# Nanobody substitutions against a phage portal protein

Target, a phage portal protein (possibly a single domain): MIQVYEYNHQNELVRPIEVFERDEEGNYVIPDQCTTIAPPNNPSFYKAAFDVEKQQWYESATQEYIDSLKPAPLPLSDIELLKKQNALLSKQLTQLLAMQTGGTLE

Starting nanobody, numbered sequentially along the chain: QVQLVESGGGLVQAGGSLRLSCAASRSVFSINYMGWYRQAPGKQRELVADILRDGTTRYADSVKGRFTIARDNAKNTAYLQMNSLKPEDTAVYYCNALVYDKGQEFLWGQGTQVTVSS

A model of the two together, with the target as the first chain:
């Protein structure tokens, strides 16, 4: 048997497939959407995709996709956003209070 | 380095059950493909069952109706529930997975022995 690699309709790597069947000439019968070419290892791709015309794997990941694979920072990014929102709200409150005190006539 | 760690193998009488687990040795971003393979002495390694991240499963004909694969995506762990075990299920069971850590990589576990006595 040989191991081949299945890719989906977007040509992305899915899973390994073991092939046992041989034709009358003794050649393994490779299923559709499978290749005998192993994806590279060390370095590997972030999102391996198979180019059927060139018969090779390539990196299909966008930088956005690669960034999404990193562990989310600890809630520091959420905390930083909340700190910015709090600072803005504090500024708005101070401005509102100044308007109230500055407008006093009587 | 990430490693796959199998557990749950052992000796069981025919008709019994075992539950195998496969987990990454540390936290990884995700595992998209997880599969269980087995190899008996003198035989080629064969697929037993596999599962994709979306829950799509496949089973070897010889285990359909007796074995069930499941996964816990939050723990990046796969489980193989083996019921109605037969002596012909005796083999070393290996976990294989497509792991995302700093890129895609197929990894194999060290294997866990399952022995079914008649």
């Amino acid at each position: 048997m040989i191991q081949v690699y299945e890719y989906n309709h977007q040509n992305e790597l899915v899973r390994p497939i073991e092939v046992f069947e041989r034709d009358e000439e003794g050649n393994y019968v490779i299923p559709d959407q499978c290749t005998t070419i192993a994806p590279p290892n060390n370095p590997s791709f972030y999102k391996a995709a198979f180019d059927v015309e060139k018969q090779q794997w390539y990196e299909s990941a966008t930088q956005e996709y690669i960034d999404s694979l990193k562990p989310a920072p600890l809630p520091l990014s959420d905390i930083e956003l909340l700190k910015k929102q709090n600072a803005l709200l504090s500024k708005q409150l101070t401005q509102l209070l100044a308007m109230q005190t500055g407008g006093t006539l009587e | 380095q990430v490693q796959l760690v199998e557990s749950g193998g052992g000796l069981v009488q025919a008709g019994g059950s075992l539950r195998l687990s496969c987990a990454a040795s540390r936290s990884v971003f995700s595992i998209n493909y997880m599969g269980w393979y087995r190899q008996a002495p003198g035989k080629q390694r064969e697929l037993v069952a596999d599962i994709l991240r979306d829950g799509t499963t496949r089973y070897a004909d010889s285990v359909k109706g007796r074995f069930t694969i499941a996964r816990d995506n939050a723990k990046n762990t796969a489980y193989l529930q083996m019921n109605s075990l037969k002596p012909e299920d005796t083999a070393v069971y290996y976990c294989n997975a497509l792991v995302y850590d700093k890129g895609q990589e197929f990894l194999w576990g060290q294997g866990t022995q399952v022995t079914v006595s008649s």

All structures and outcomes here were computed from a structural model, so they are plausible predictions that remain untested by experiment.

## CDR3 and the target's Ser44–Tyr46 loop

The first mutant carried p.Gly103Trp in CDR3, where glycine only grazed target Ser44, Phe45 and Tyr46. It was predicted to bind more tightly and became the parent sequence. The tryptophan lay against target Tyr46, probably supplying aromatic surface that glycine lacked. Binder Gln104 and Phe106 gained backbone hydrogen bonds to target Tyr46 and Asn41, respectively, while binder Glu105 eased away from Asn41.

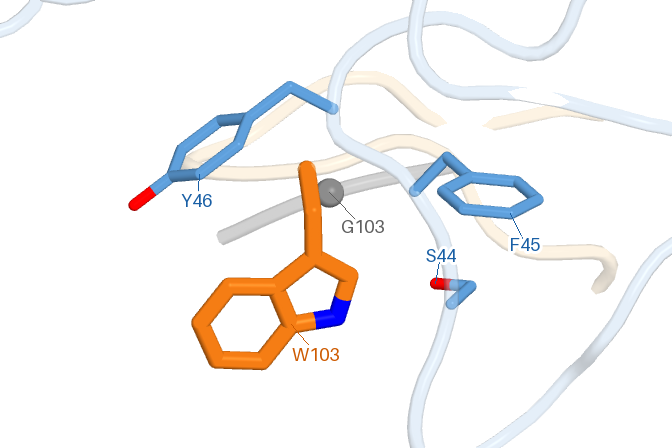
Close-up of p.Gly103Trp, with the old residue in gray, the new one in orange and target Ser44, Phe45 and Tyr46 in blue. These views use one predicted model apiece and draw its polar contacts as dashes; only those that persist from model to model count as bonds in the text.

## Around the target's Leu13–Pro16 stretch

In CDR2, p.Leu52Val shortened a leucine that rested on target Val14 and Arg15. Predicted binding was reduced. Valine kept the Arg15 contact but apparently could not reach Val14, and binder Phe106 lost its hydrogen bond to target Asn41.

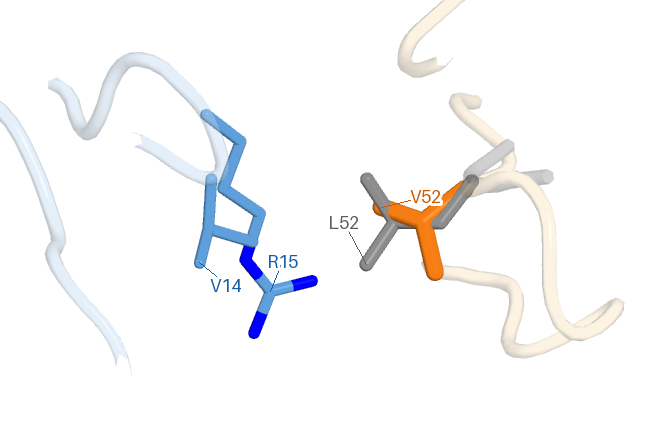
The p.Leu52Val site with target Val14 and Arg15.

Next came p.Tyr33Phe + p.Glu105His. Tyr33, in CDR1, lay against target Arg15 and Pro16, while Glu105 brushed target Asn41 and Ser44. The pair was computed to be strongly unfavorable. Phenylalanine kept the tyrosine's contacts, and histidine only skimmed Ser44. Binder Tyr37 met target Glu18, binder Asp50 formed a salt bridge with target Arg15, and binder Gln104 lost its bond to target Tyr46. The nanobody may have shifted, but neither substitution could be singled out.

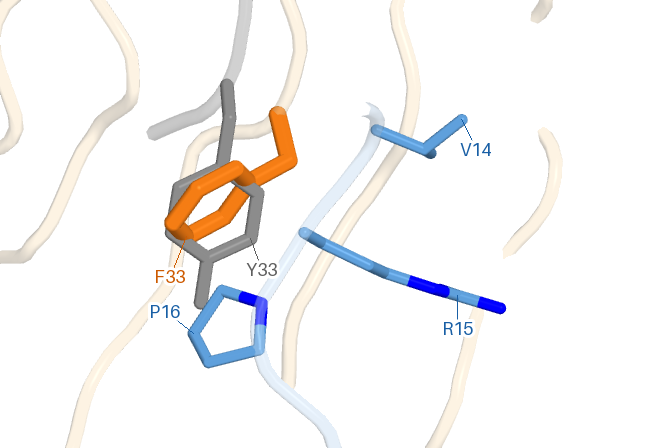
The p.Tyr33Phe site with target Val14, Arg15 and Pro16.

With p.Tyr33Trp + p.Phe106Val, Tyr33 changed together with a CDR3 phenylalanine that nestled against target Tyr5, Leu13 and Pro16. This mutant was far less likely to bind, by the model, which could not place it reliably. Extra bulk at 33 or the missing ring at 106 could have been responsible.

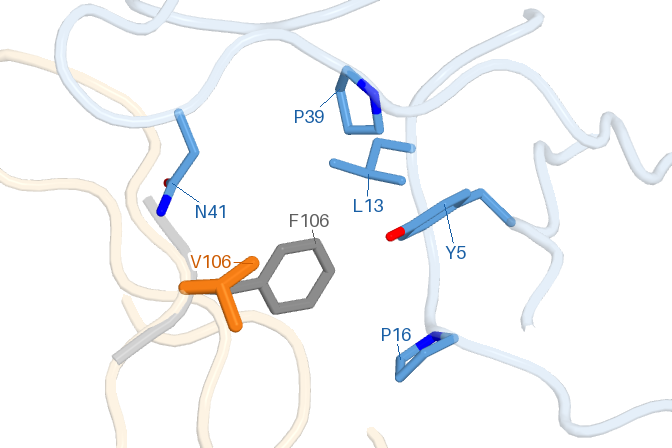
The p.Phe106Val substitution overlaid on the parent's pose, with target Tyr5, Leu13 and Pro16.

On its own, p.Phe106Ile replaced that same ring. It was expected to reduce affinity sharply, and no dependable binding arrangement emerged. Since isoleucine is also hydrophobic, the patch probably required a particular shape as well.

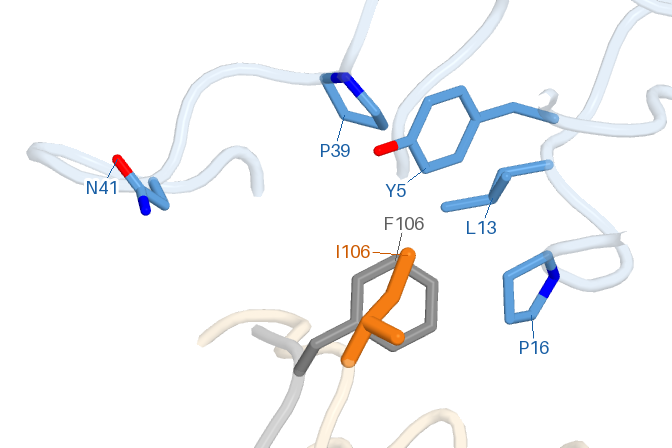
The p.Phe106Ile site with target Tyr5, Leu13 and Pro16.

The mutant p.Tyr33Phe + p.Asp101Asn altered the tyrosine on target Arg15 and Pro16, plus a CDR3 aspartate with no consistent partner. It was predicted to bind much more weakly. Phe33 held the same contacts, Asn101 grazed target Tyr65, and binder Asn32 hydrogen-bonded to the backbone of target Leu13. The Tyr37 and Asp50 contacts of the earlier Phe33 mutant returned, and binder Phe106 lost its bond to target Asn41. The repeated pattern suggested a role for the tyrosine hydroxyl, though its removal was never tested alone.

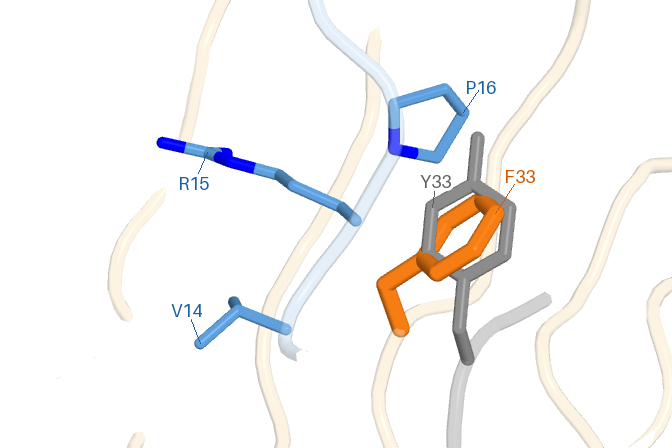
Close-up of p.Tyr33Phe beside target Val14, Arg15 and Pro16.

The substitution p.Leu52Gly removed the side chain covering target Val14 and Arg15. Predicted binding fell steeply, and the model found no convincing complex. Glycine probably extended the loss of nonpolar contact seen with valine, and may also have loosened CDR2.

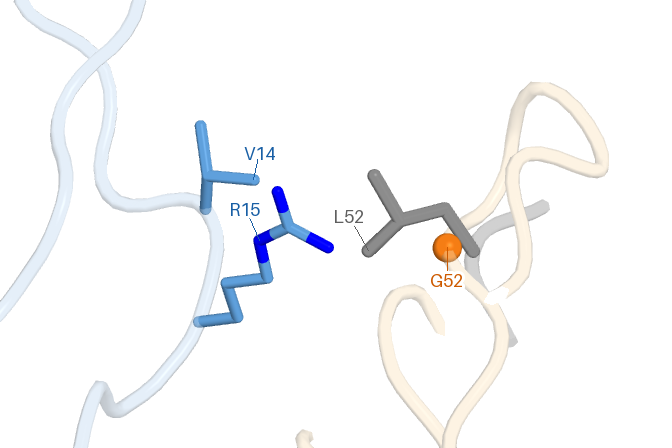
The p.Leu52Gly substitution overlaid on the parent's pose, with target Val14 and Arg15.

## The target's Tyr46 and Leu69

In p.Phe29Leu + p.Lys102Pro, the CDR1 phenylalanine had no steady contact in the parent sequence, and the CDR3 lysine lightly touched target Tyr46 and Leu69. The combination was computed to be favorable and was carried forward. Both new residues settled against Leu69, and proline also met Tyr46, although binder Gln104 lost its Tyr46 hydrogen bond and its contact with target Lys47. Compact nonpolar side chains probably suited this surface, and proline may have stiffened the loop, but their contributions could not be separated.

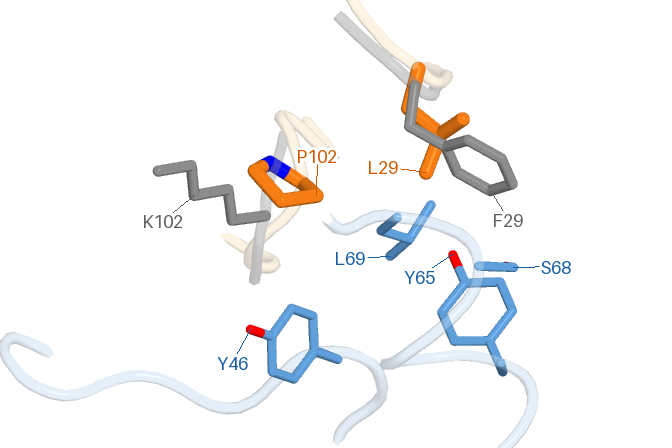
The p.Phe29Leu + p.Lys102Pro sites with target Tyr46, Tyr65, Ser68 and Leu69.

## The polar edge at the target's Asn41–Ser44

The charge reversal p.Glu105Lys affected a glutamate that by then only skimmed target Asn41. It was expected to enhance affinity, and this mutant became the parent sequence. Lysine made merely glancing contact with target Asn41, Asn42 and Ser44, which did not explain the gain. A positive charge may have suited a target that is acidic overall.

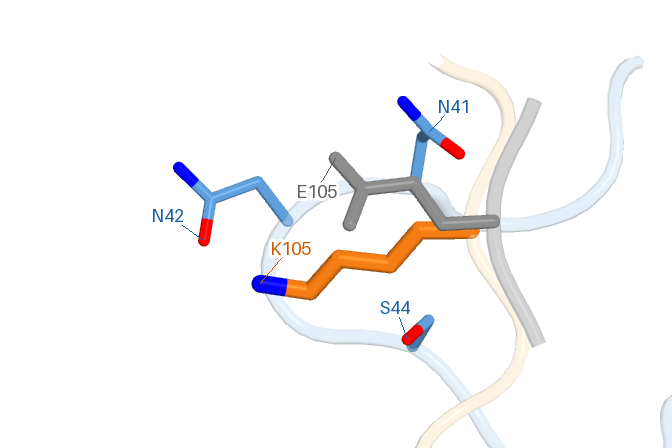
The p.Glu105Lys site with target Asn41, Asn42 and Ser44.

That lysine changed again in p.Arg58Trp + p.Lys105Asn. Arg58, in CDR2, lay against target Arg15 despite their like charges and hydrogen-bonded to the backbone of target Pro16. The mutant was less likely to bind, by the model. Trp58 hardly reached Arg15 and lacked the Pro16 bond. Asn105 hydrogen-bonded to target Ser44 and the Asn42 backbone, and binder Leu47 gained a backbone bond to target Glu18. These additions apparently failed to offset losing the arginine's contacts, the positive charges, or both.

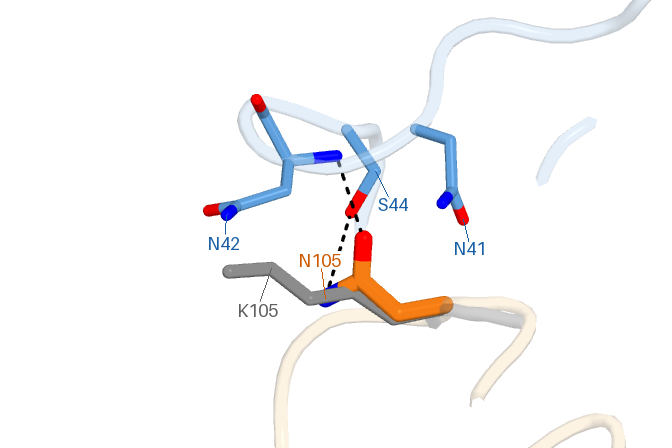
The p.Lys105Asn site with target Asn41, Asn42 and Ser44.

The single substitution p.Lys105Asp put an acid in place of the lysine loosely adjoining target Asn41, Asn42 and Ser44. It was predicted to bind more weakly. Aspartate hydrogen-bonded to Ser44 and binder Gln104 reached target Leu13, but binder Phe106 lost its bond to Asn41. As with glutamate, negative charge seemed to suit this position less well.

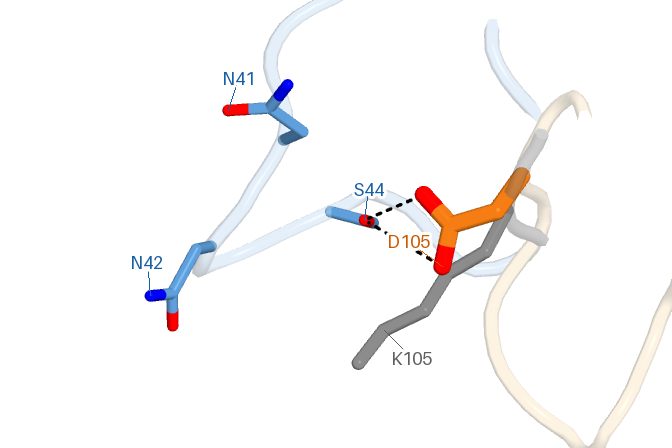
The p.Lys105Asp site with target Asn41, Asn42 and Ser44.

## The target's Tyr5, Leu13 and Pro16 patch and its neighbors

The mutant p.Phe106Leu replaced the ring that spanned target Tyr5, Leu13 and Pro16 and whose backbone bonded to target Asn41. Predicted binding was greatly reduced. Leucine retained only Pro16, while binder Arg58 lost its Pro16 bond and binder Trp103 lost contact with target Phe45. Binder Gln44, Arg45 and Asp50 instead met target Phe20, Glu18 and Arg15, respectively, suggesting that the nanobody had shifted without its anchor.

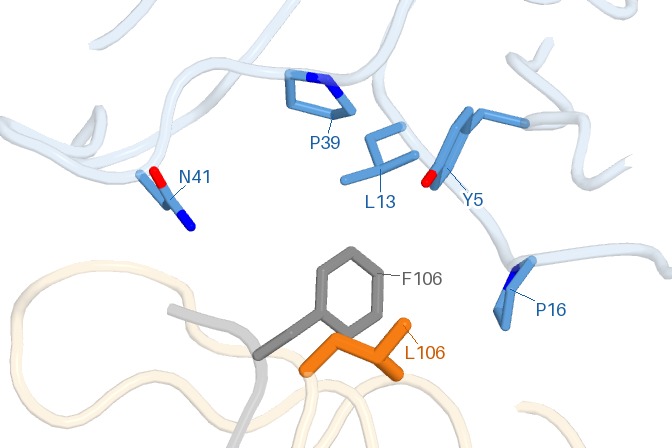
The p.Phe106Leu site with target Tyr5, Leu13 and Pro16.

In p.Leu29Trp + p.Phe106Tyr, both the leucine on target Leu69 and the phenylalanine on this patch grew larger. The result was computed to be highly unfavorable, with no trustworthy placement on the target. Crowding at either site was possible.

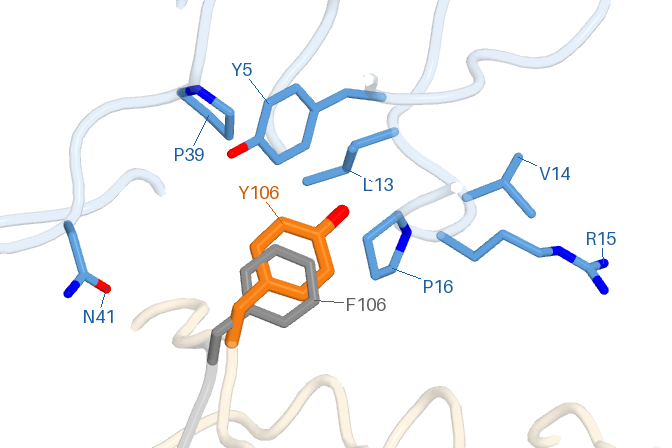
The p.Phe106Tyr site with target Tyr5, Leu13, Arg15 and Pro16.

The pair p.Arg58Thr + p.Phe106Tyr changed the same ring along with the arginine contacting target Arg15 and Pro16. This mutant was far less likely to bind, by the model, and its position was again uncertain. The patch may have had no room for a hydroxyl, but tyrosine never appeared without a second substitution.

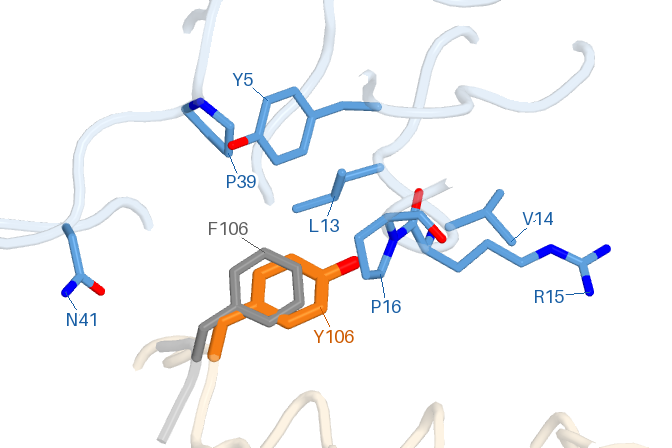
Close-up of p.Phe106Tyr near target Tyr5, Leu13 and Pro16.

With p.Phe106Trp alone, a larger ring replaced the one touching target Tyr5, Leu13 and Pro16. It was predicted to bind far more weakly. Tryptophan kept Leu13, Pro16 and the backbone bond to Asn41, but traded Tyr5 for target Arg15. Aromatic character seemed insufficient without the matching size.

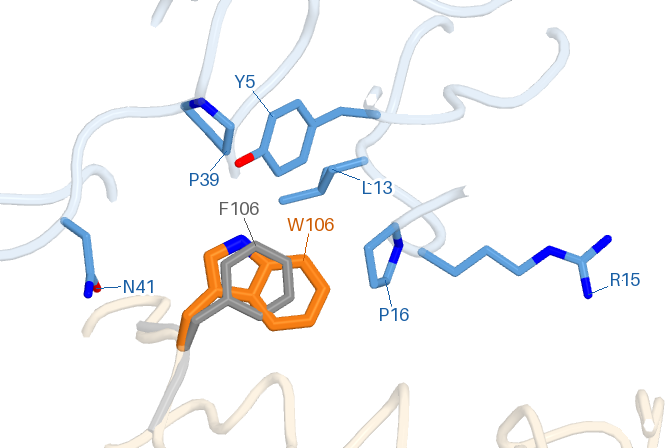
The p.Phe106Trp site with target Tyr5, Leu13, Arg15 and Pro16.

The double mutant p.Tyr33Asn + p.Leu52Gln put amides in place of residues that together covered target Val14, Arg15 and Pro16. It was expected to reduce affinity severely, and the model could not settle on a complex. Lost nonpolar surface at either or both positions was a plausible cause.

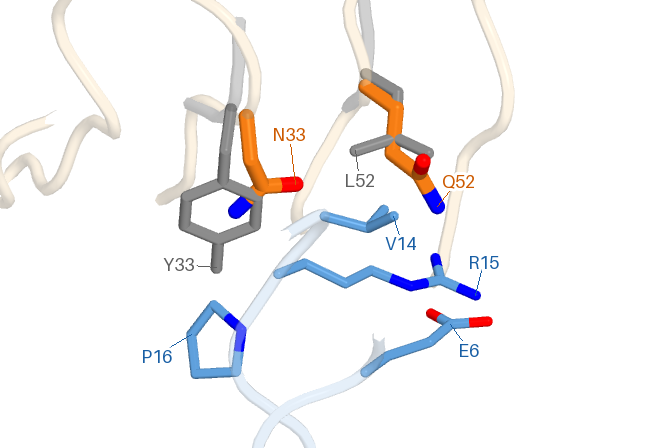
The p.Tyr33Asn + p.Leu52Gln substitutions overlaid on the parent's pose, with target Val14, Arg15 and Pro16.

In p.Phe106Asn, a small polar side chain replaced the ring on target Tyr5, Leu13 and Pro16. Predicted binding dropped drastically, leaving no reliable bound structure. Asparagine presumably matched neither the shape nor the nonpolar character of the patch.

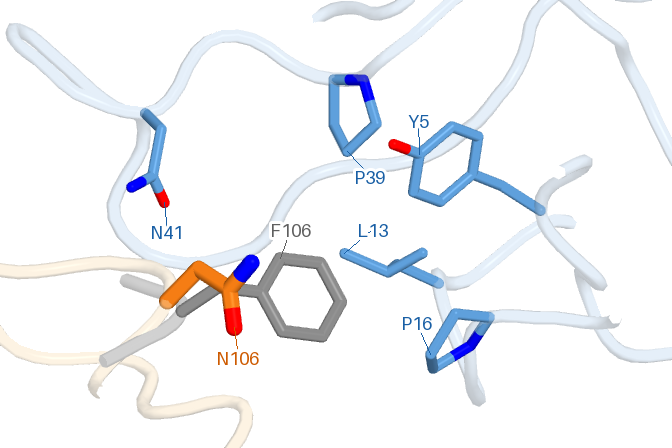
The p.Phe106Asn substitution overlaid on the parent's pose, with target Tyr5, Leu13 and Pro16.

The substitution p.Leu52Asp introduced an acid where leucine met target Val14 and Arg15. It was computed to be very unfavorable. Asp52 and binder Asp50 both formed salt bridges with Arg15, binder Thr56 made a backbone bond to it, and binder Arg53 paired with target Glu12. The Val14 contact disappeared, however, as it had with valine. Charge pairs, which carry a cost in shedding water, probably could not replace it.

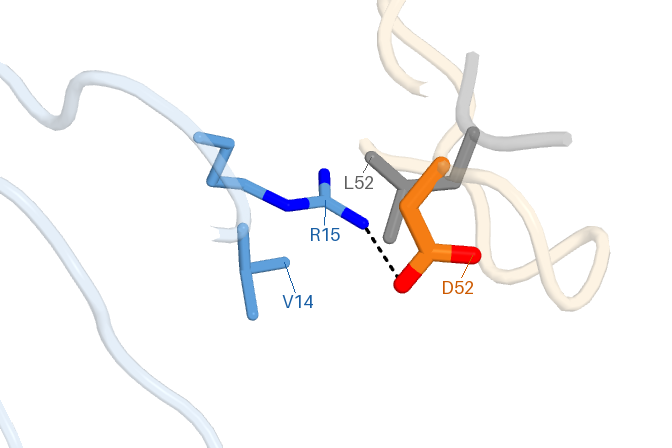
The p.Leu52Asp site with target Val14 and Arg15.

## The whole interface

The best design carried p.Phe29Leu + p.Lys102Pro + p.Gly103Trp + p.Glu105Lys. It was predicted to bind much more tightly than the starting nanobody, with a confidently modelled interface.

Final sequence: QVQLVESGGGLVQAGGSLRLSCAASRSVLSINYMGWYRQAPGKQRELVADILRDGTTRYADSVKGRFTIARDNAKNTAYLQMNSLKPEDTAVYYCNALVYDPWQKFLWGQGTQVTVSS

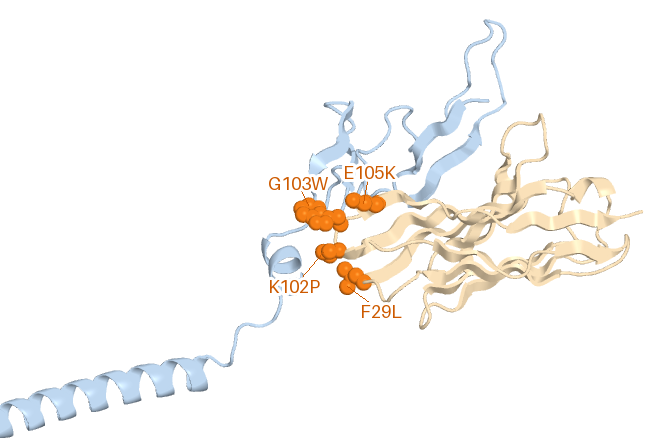
The whole final complex, with the target pale blue, the binder pale orange and side chains that differ from the start as orange spheres.

The predictions favored a closely fitted nonpolar center. Binder Phe106 covered target Tyr5, Leu13 and Pro16, and no tested replacement matched it. Binder Leu52 supplied the reach to target Val14. Tyr33 and Arg58, beside target Arg15 and Pro16, also appeared worth keeping, although they were only changed in combinations.

Along the target's Ser44–Ala48 stretch, the model favored a large aromatic at binder position 103, with neighboring Gln104 providing hydrogen bonds involving the backbone. Near target Leu69 it favored compact nonpolar residues, Leu29 and Pro102, as a pair. At binder position 105 it preferred lysine to either acid.

The changes to avoid, by these predictions, were resizing the ring at 106, shortening or charging Leu52, and giving up nonpolar contact for extra hydrogen bonds or salt bridges. In particular, every mutant that gained a salt bridge to target Arg15 was predicted to bind much more weakly.